# Side-chain swaps in a minibinder against ADP-ribose pyrophosphatase

The target was an ADP-ribose pyrophosphatase from Euryarchaeota. The site comprised an acidic loop, the helix following it, an exposed strand and a second loop nearby. An 88-residue minibinder lay with its sheet against the helix and paired its fourth strand with the target's strand.

Target sequence: MEICSAGRLTVEKTEITLPDGKKKERVVVHPGGAVAILPVEGDDCYLIRQYRFAIDDYILEAPAGTIDEGEEPHETAYRELIEETGMRAETFVPKGWIYSSPGYTDERIWLYLARGLSPCSDYCMDDDEVIEVVRVPVADLAAMIADERIVDAKTICLICRCLQ

Starting binder: MSARRRANRALAIRQLERAIEILREIRGQGENFSKVRKGRVIARRIRGRLIVSVEYIDLDGDETILTSEGTLDDAIAATERMLAEVKQ

Predicted starting complex, target first:
């Protein structure tokens, strides 16, 4: 049963049957699918500093975005990379998917490693500077995760999947 | 070069050559379509832009998606560049 919706987000209250056969009532958020992209060039990767209204702060994350109706995940990855960083990539290597927070949402996030980066200068809008692109040496990522300069779950998972 | 990498290279060459053939066929039909999928090639308009995706297996055996934007000629050129890289 849907109990609210806003744009692509719906909230349902539903009865579920657990693996042991017990029935429980749960609230589930359905935000649709998303992608996250690790853009790599040589020894560097490119992250973004993005404002997140839910925490009222900027955090460092991989470029990411919601899959539009009718898009395949890799098409979303191509589009979102340009929109958030102003760069296009020549190749995308799928690195599977993750659940973001299955305790309350069925959201899946599809992961991509992107290479062959080049500027998409015609559409790198400078009047919308809410997102800052941050060049990070790949060698620094483990330390940044360990000392909590990177706390975004999908970004940590992406780094783990892409840079083994 | 290991036997596995030689096999992967041969496969990548075949896949990229086939993709070029497919792109030429699509080009012959014109660019007034919303989406075409044939084999490992997808050509689609996303927000007014023509995006072409070519799936192939790289030398390490990883599924890889070659992406280009522009015209079908641009997609053919991008695929030919990747084919040349794989042949090196």
């Amino acid at each position: 049963m849907e109990i609210c919706s806003a744009g692509r987000l719906t909230v349902e209250k539903t009865e579920i049957t657990l693996p042991d056969g017990k029935k429980k009532e749960r609230v589930v958020v359905h935000p649709g699918g998303a992608v996250a992209i690790l853009p790599v060039e040589g020894d560097d990767c490119y992250l973004i500093r993005q404002y997140r209204f839910a925490i009222d702060d900027y955090i460092l994350e991989a470029p990411a975005g919601t899959i539009d109706e009718g898009e395949e995940p890799h098409e979303t990855a191509y589009r979102e990379l340009i929109e958030e960083t102003g760069m296009r990539a020549e190749t995308f290597v799928p690195k599977g998917w993750i659940y973001s927070s299955p305790g309350y949402t069925d959201e899946r996030i599809w992961l991509y490693l992107a290479r062959g980066l080049s500027p998409c200068s015609d559409y790198c809008m400078d009047d919308d500077e809410v997102i800052e692109v941050v060049r990070v040496p790949v060698a620094d990522l483990a330390a940044m995760i360990a000392d909590e300069r990177i706390v975004d779950a999908k970004t940590i998972c992406l780094i783990c999947r892409c840079l083994q | 070069m290991s036997a596995r990498r030689r096999a992967n290279r041969a496969l990548a060459i075949r896949q990229l050559e086939r993709a070029i053939e497919i792109l030429r066929e699509i080009r012959g039909q014109g660019e007034n379509f919303s989406k075409v999928r044939k084999g490992r090639v997808i050509a689609r308009r996303i927000r007014g832009r023509l995006i072409v995706s070519v799936e192939y297996i790289d030398l390490d055996g990883d599924e890889t998606i070659l992406t280009s934007e522009g015209t079908l000629d641009d997609a053919i050129a991008a695929t030919e560049r990747m084919l040349a890289e794989v042949k090196q």

All structures and outcomes here came from prediction, and none was measured. Each mutant was built on and compared with the best design so far, called the reference.

## The second strand and the interface rim

The first mutant combined Ile42 to Arg with Arg44 to Tyr. Ile42 had only grazed the target, while Arg44 had formed a salt bridge with target Glu75 and a hydrogen bond to the Gly70 backbone. The pair scored level with the reference and was set aside. Tyr44 stayed against Glu75 without either polar link, and binder Lys35 moved its salt bridge from target Glu72 to Glu75, perhaps compensating.

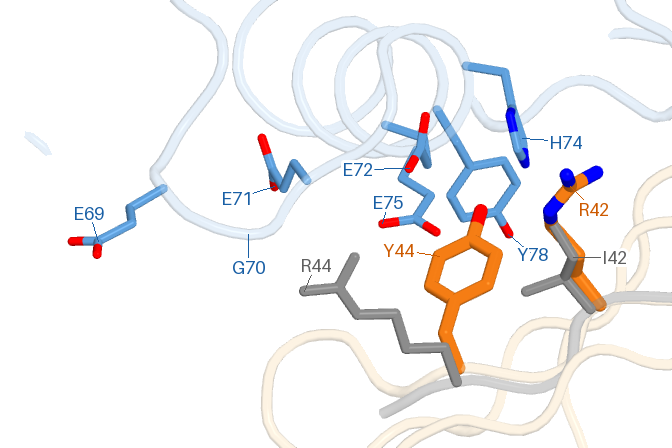
Ile42 to Arg and Arg44 to Tyr near target Gly70, His74 and Glu75, with old side chains gray, new ones orange and target residues blue. In every panel, a dashed line is a polar contact in that particular model; some don't hold up in repeat predictions, and the text doesn't count them.

Ile42 to Leu came next, with Glu63 to Pro on the fourth strand, where the glutamate had brushed target Val93 and Pro94. The calculation favored this mutant, which became the reference. Both new residues made the same faint contacts as the old, and binder Lys35 lost its bridge to target Glu72. The contacts did not explain the gain, and neither swap was tested alone.

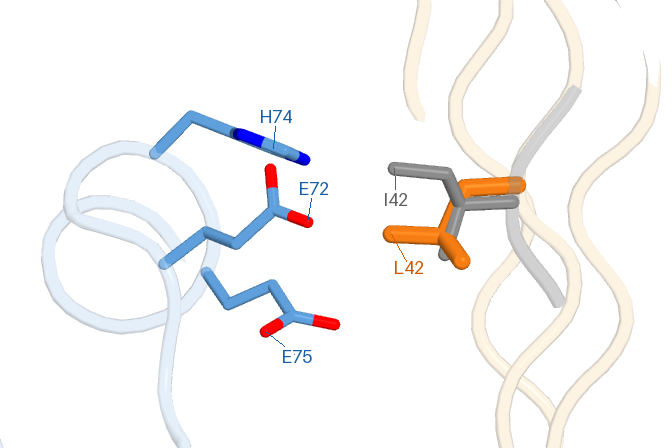
Ile42 to Leu beside target Glu72, His74 and Glu75.

Arg81 to Asp reversed a charge on the binder's second helix, where the arginine had just reached target Glu90. The modelled interaction was about as strong as before, and Arg81 stayed. The aspartate made no lasting contact, suggesting that little depended on this position.

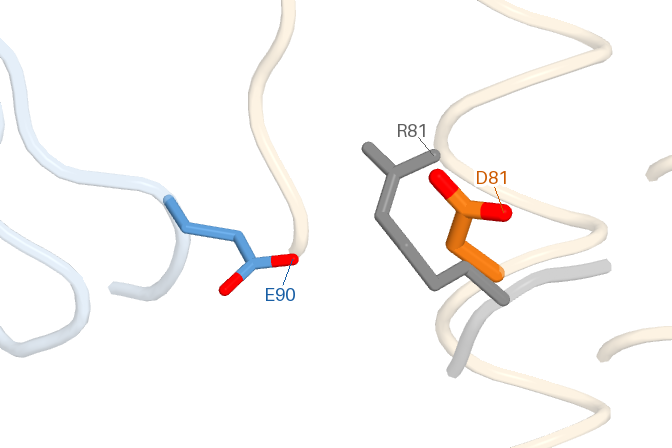
Arg81 to Asp near target Glu90.

## The paired strand and the loop facing the helix

Ile65 to Val shortened a fourth-strand residue that had rested against target His74, Phe92 and Pro94. The swap was predicted to destabilize the complex and was dropped. Valine kept the His74 contact and the backbone hydrogen bond to Phe92, but lost the packing against Phe92 and Pro94. Both residues suit a strand, so isoleucine's extra carbon probably mattered for its reach.

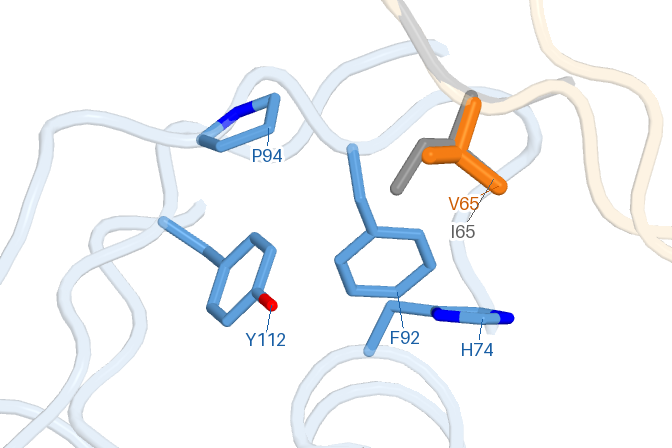
Ile65 to Val among target His74, Phe92, Pro94 and Tyr112.

Arg47 to Lys altered a binder loop residue that had formed salt bridges with target Asp68 and Glu83, close to the positive Arg79. The calculation had no clear preference, so the reference stood. Lysine held no steady contact at all. The lost bridges may have been worth little on this surface, or been offset by repulsion from Arg79.

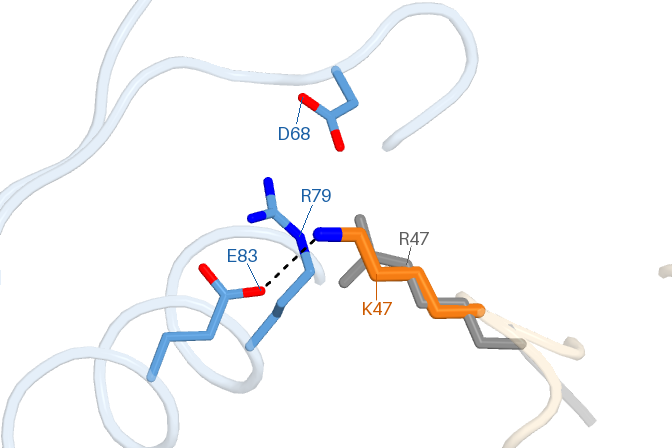
Arg47 to Lys near target Asp68, Arg79 and Glu83.

Pro63 to Asp and Glu69 to Arg changed both ends of the binder's fourth strand. Pro63 had skimmed target Val93 and Pro94, while Glu69 had made a hydrogen bond to target Tyr78 and a salt bridge with Arg88. This mutant scored below the reference and was discarded. Asp63 remained peripheral, and Arg69 lay against Tyr78 and paired with target Asp122. That bridge may not have repaid the loss of the glutamate's links, although removing the proline could also have contributed.

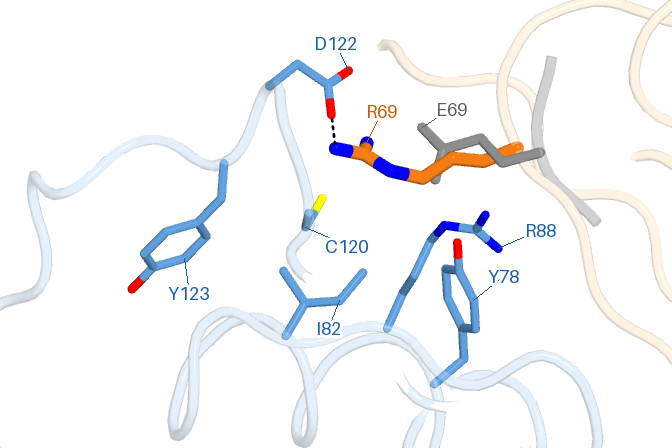
Glu69 to Arg among target Tyr78, Arg88, Asp122 and Tyr123.

Ile65 to Val was then combined with Glu69 to Leu, changing the binder's contacts around target Phe92 and at Tyr78 and Arg88. The modelled interaction got far weaker, and neither swap was kept. Valine lost the same packing as before, leucine made only glancing contacts, and binder Glu55 came near the like-charged target Glu72. Because the drop exceeded that for valine alone, losing the polar links of Glu69 probably added a cost.

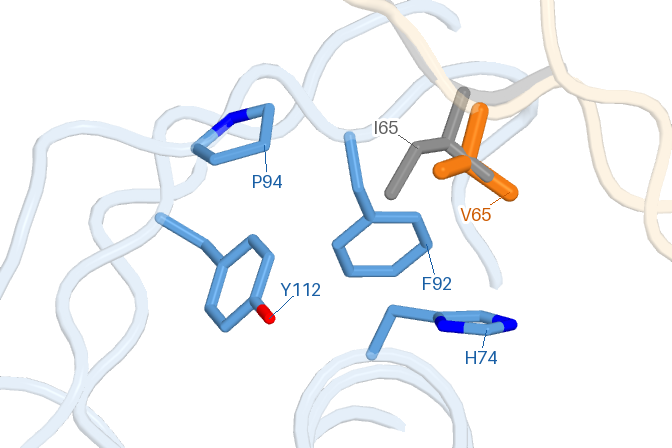
Ile65 to Val facing target His74, Phe92 and Pro94.

Arg44 to Tyr returned alongside Thr64 to Phe. The arginine had engaged target Gly70 and Glu75, and the threonine had lain across target Thr91 and Val93. Predicted stability hardly moved, leaving the reference in place. Phe64 covered the same residues as threonine, so its bulk seemed to add little. Tyr44 again gave up its polar links, which binder Lys35 took over, while binder Arg47 lost its bridge to target Asp68.

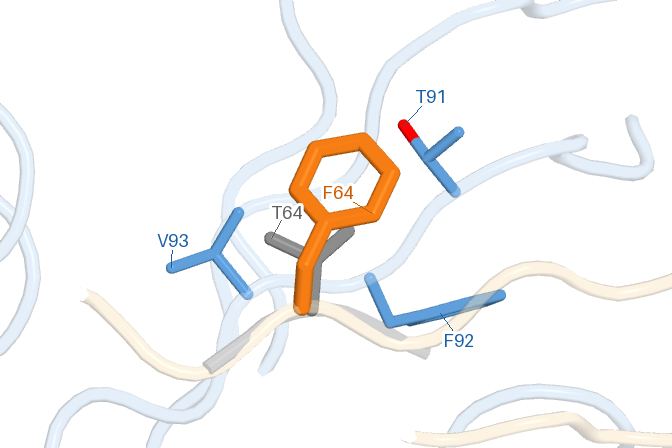
Thr64 to Phe over target Thr91, Phe92 and Val93.

Thr67 to Ile changed a fourth-strand residue that had sat against target Tyr78 and Phe92, with a backbone hydrogen bond to Glu90. This swap was predicted to stabilize the complex and was carried forward. Isoleucine kept all those contacts, although binder Ile65 eased off Phe92. Replacing a hydroxyl with hydrocarbon probably suited the aromatic patch, while preserving the branched shape that strands favor.

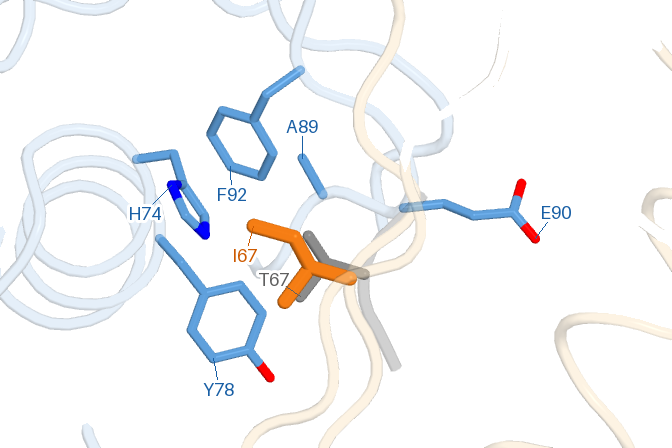
Thr67 to Ile against target His74, Tyr78, Glu90 and Phe92.

## The binder's second helix and the target strand

Arg81 to Lys replaced a residue that by then formed a salt bridge with target Glu90. The mutant scored about the same as the reference and was not adopted. Lysine made the same bridge, consistent with a tolerant position.

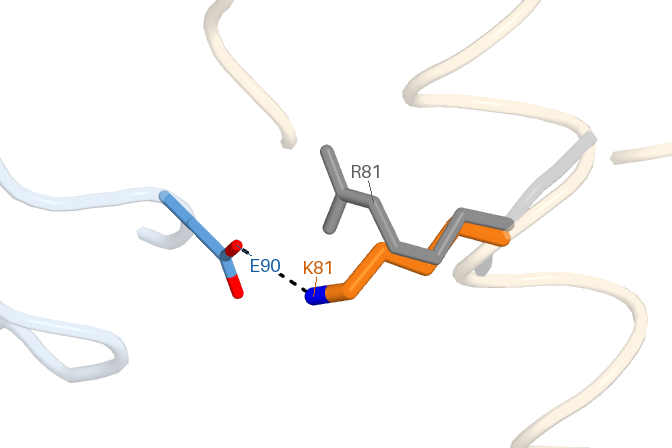
Arg81 to Lys beside target Glu90.

Ala78 to Glu, on the same helix, was paired with Ile65 to Val. The alanine had made no steady contact, whereas the isoleucine side chain had touched target His74 and Pro94. The calculation disfavored the pair, and the reference stood. Valine again fell short of Pro94, and Glu78 brought negative charge near target Glu90. Repulsion was plausible, but valine alone had already caused a comparable setback.

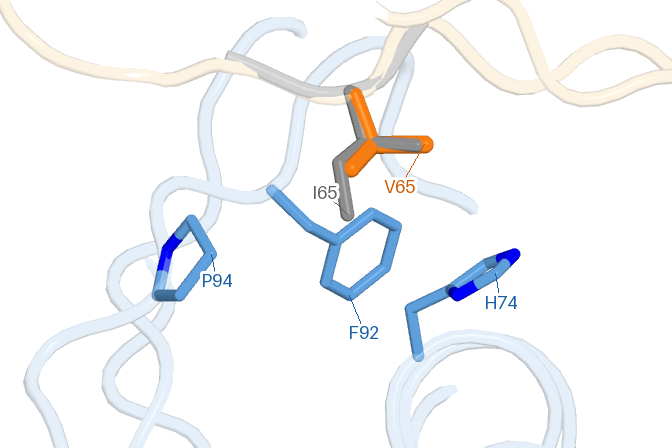
Ile65 to Val next to target His74, Phe92 and Pro94.

## Across the target helix and strand

Arg44 to Asn and Arg47 to Trp removed two positive charges from the binder. Arg44 had bonded to target Gly70 and Glu75, and Arg47 had bridged to target Asp68 near Arg79. The modelled interaction got stronger, making this the new reference. Asn44 hydrogen-bonded to Glu75. Trp47 hydrogen-bonded to target Glu71 and spread over Glu71, Glu75, Tyr78, Arg79 and Tyr123. Binder Lys35 also regained its bridge to target Glu72, and binder Arg49 reached the backbone of target Asp122. Broader packing and less repulsion could have helped, but neither swap was isolated.

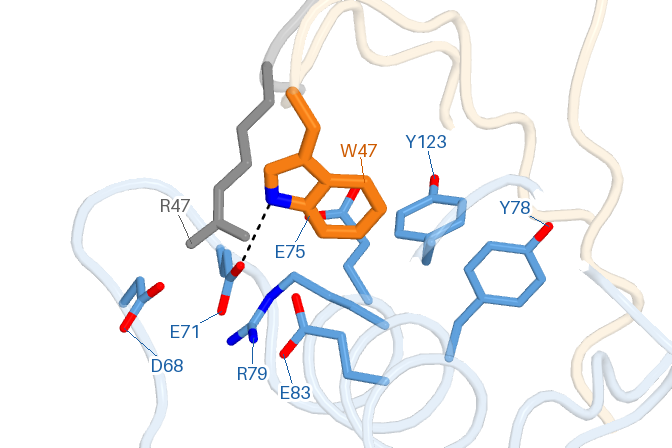
Arg47 to Trp among target Glu71, Glu75, Tyr78, Arg79 and Tyr123.

Trp47 to Arg took away that broadly contacting ring, while Pro63 to Glu restored the starting residue at the fringe of target Val93 and Pro94. The mutant scored on a par with the reference, which was retained. Arg47 formed salt bridges with target Asp68 and Glu71, Glu63 stayed marginal, and binder Asn44 gained a hydrogen bond to the target's Gly70 backbone. These polar links may have substituted for the ring's packing.

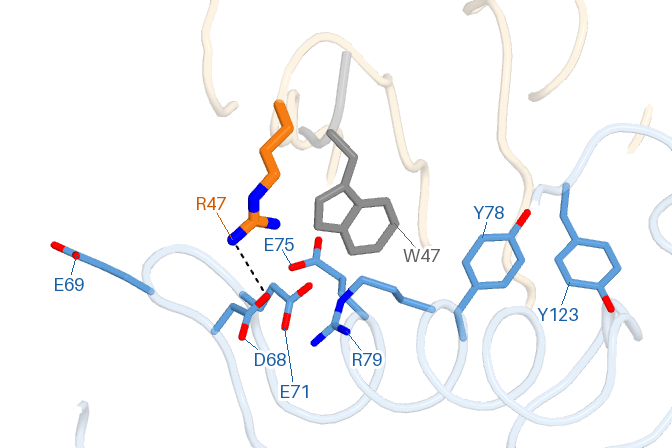
Trp47 to Arg near target Asp68, Glu71, Arg79 and Tyr123.

Trp47 to Arg was also tried with Thr64 to Val, at the position lying over target Thr91 and Val93. Predicted binding was again essentially unchanged, and neither swap was kept. Val64 had the same neighbors as threonine, Arg47 bridged to target Asp68, and Asn44 again reached target Gly70. Together, these reversals suggested that tryptophan was dispensable with Asn44 present, despite its extensive contacts.

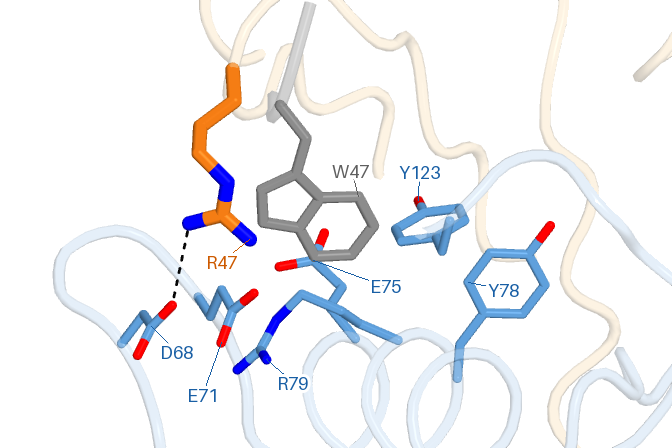
Trp47 to Arg beside target Asp68, Glu75, Tyr78 and Arg79.

Ile46 to Val and Ile65 to Thr trimmed two binder isoleucines, the first resting on target Glu71 and the second on His74 and Pro94. The pair was predicted to destabilize the complex and was rejected. Val46 only brushed the target, Thr65 lost Pro94, and binder Arg49 and Glu69 both shed polar links. The missing Pro94 contact echoed the valine mutants at position 65, though either swap could have been responsible.

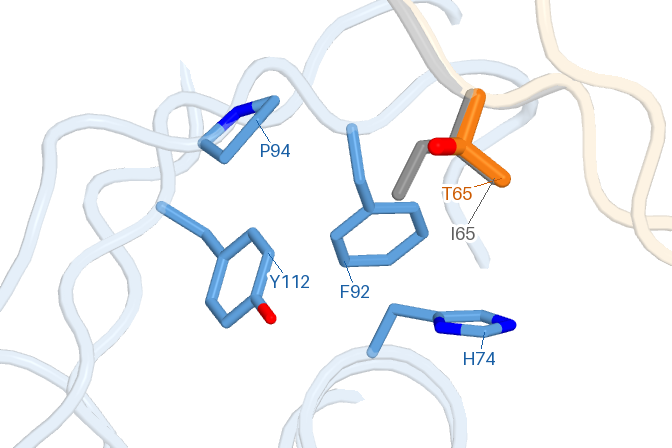
Ile65 to Thr among target His74, Phe92, Pro94 and Tyr112.

## The whole interface

The best design carried Ile42 to Leu, Arg44 to Asn, Arg47 to Trp, Glu63 to Pro and Thr67 to Ile. It scored far above the start, and its interface was predicted with confidence.

Final binder: MSARRRANRALAIRQLERAIEILREIRGQGENFSKVRKGRVLANRIWGRLIVSVEYIDLDGDPTILISEGTLDDAIAATERMLAEVKQ

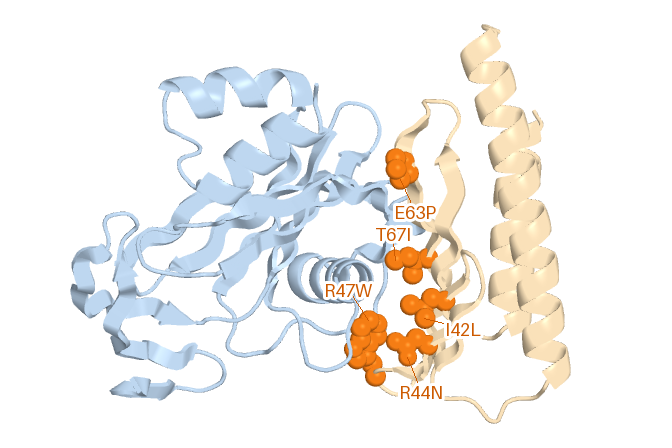
The final complex, with the target pale blue, the binder pale orange and side chains that differ from the start as orange spheres.

Against this target, the predictions favored a binder strand paired with the backbone of Glu90 and Phe92, carrying isoleucines at 65 and 67 to cover target His74, Tyr78, Phe92 and Pro94. They also favored keeping glutamate at binder position 69, within reach of target Tyr78 and Arg88. Over the target helix, the preferred pairing was a small hydrogen-bonding Asn44 with either Trp47 or Arg47. Leu42 and Pro63 were favored together for no evident reason, while binder positions 64 and 81 tolerated the swaps tried.

The calculations argued most directly against shortening Ile65 and, on the evidence of paired swaps, against making Glu69 positive or hydrophobic.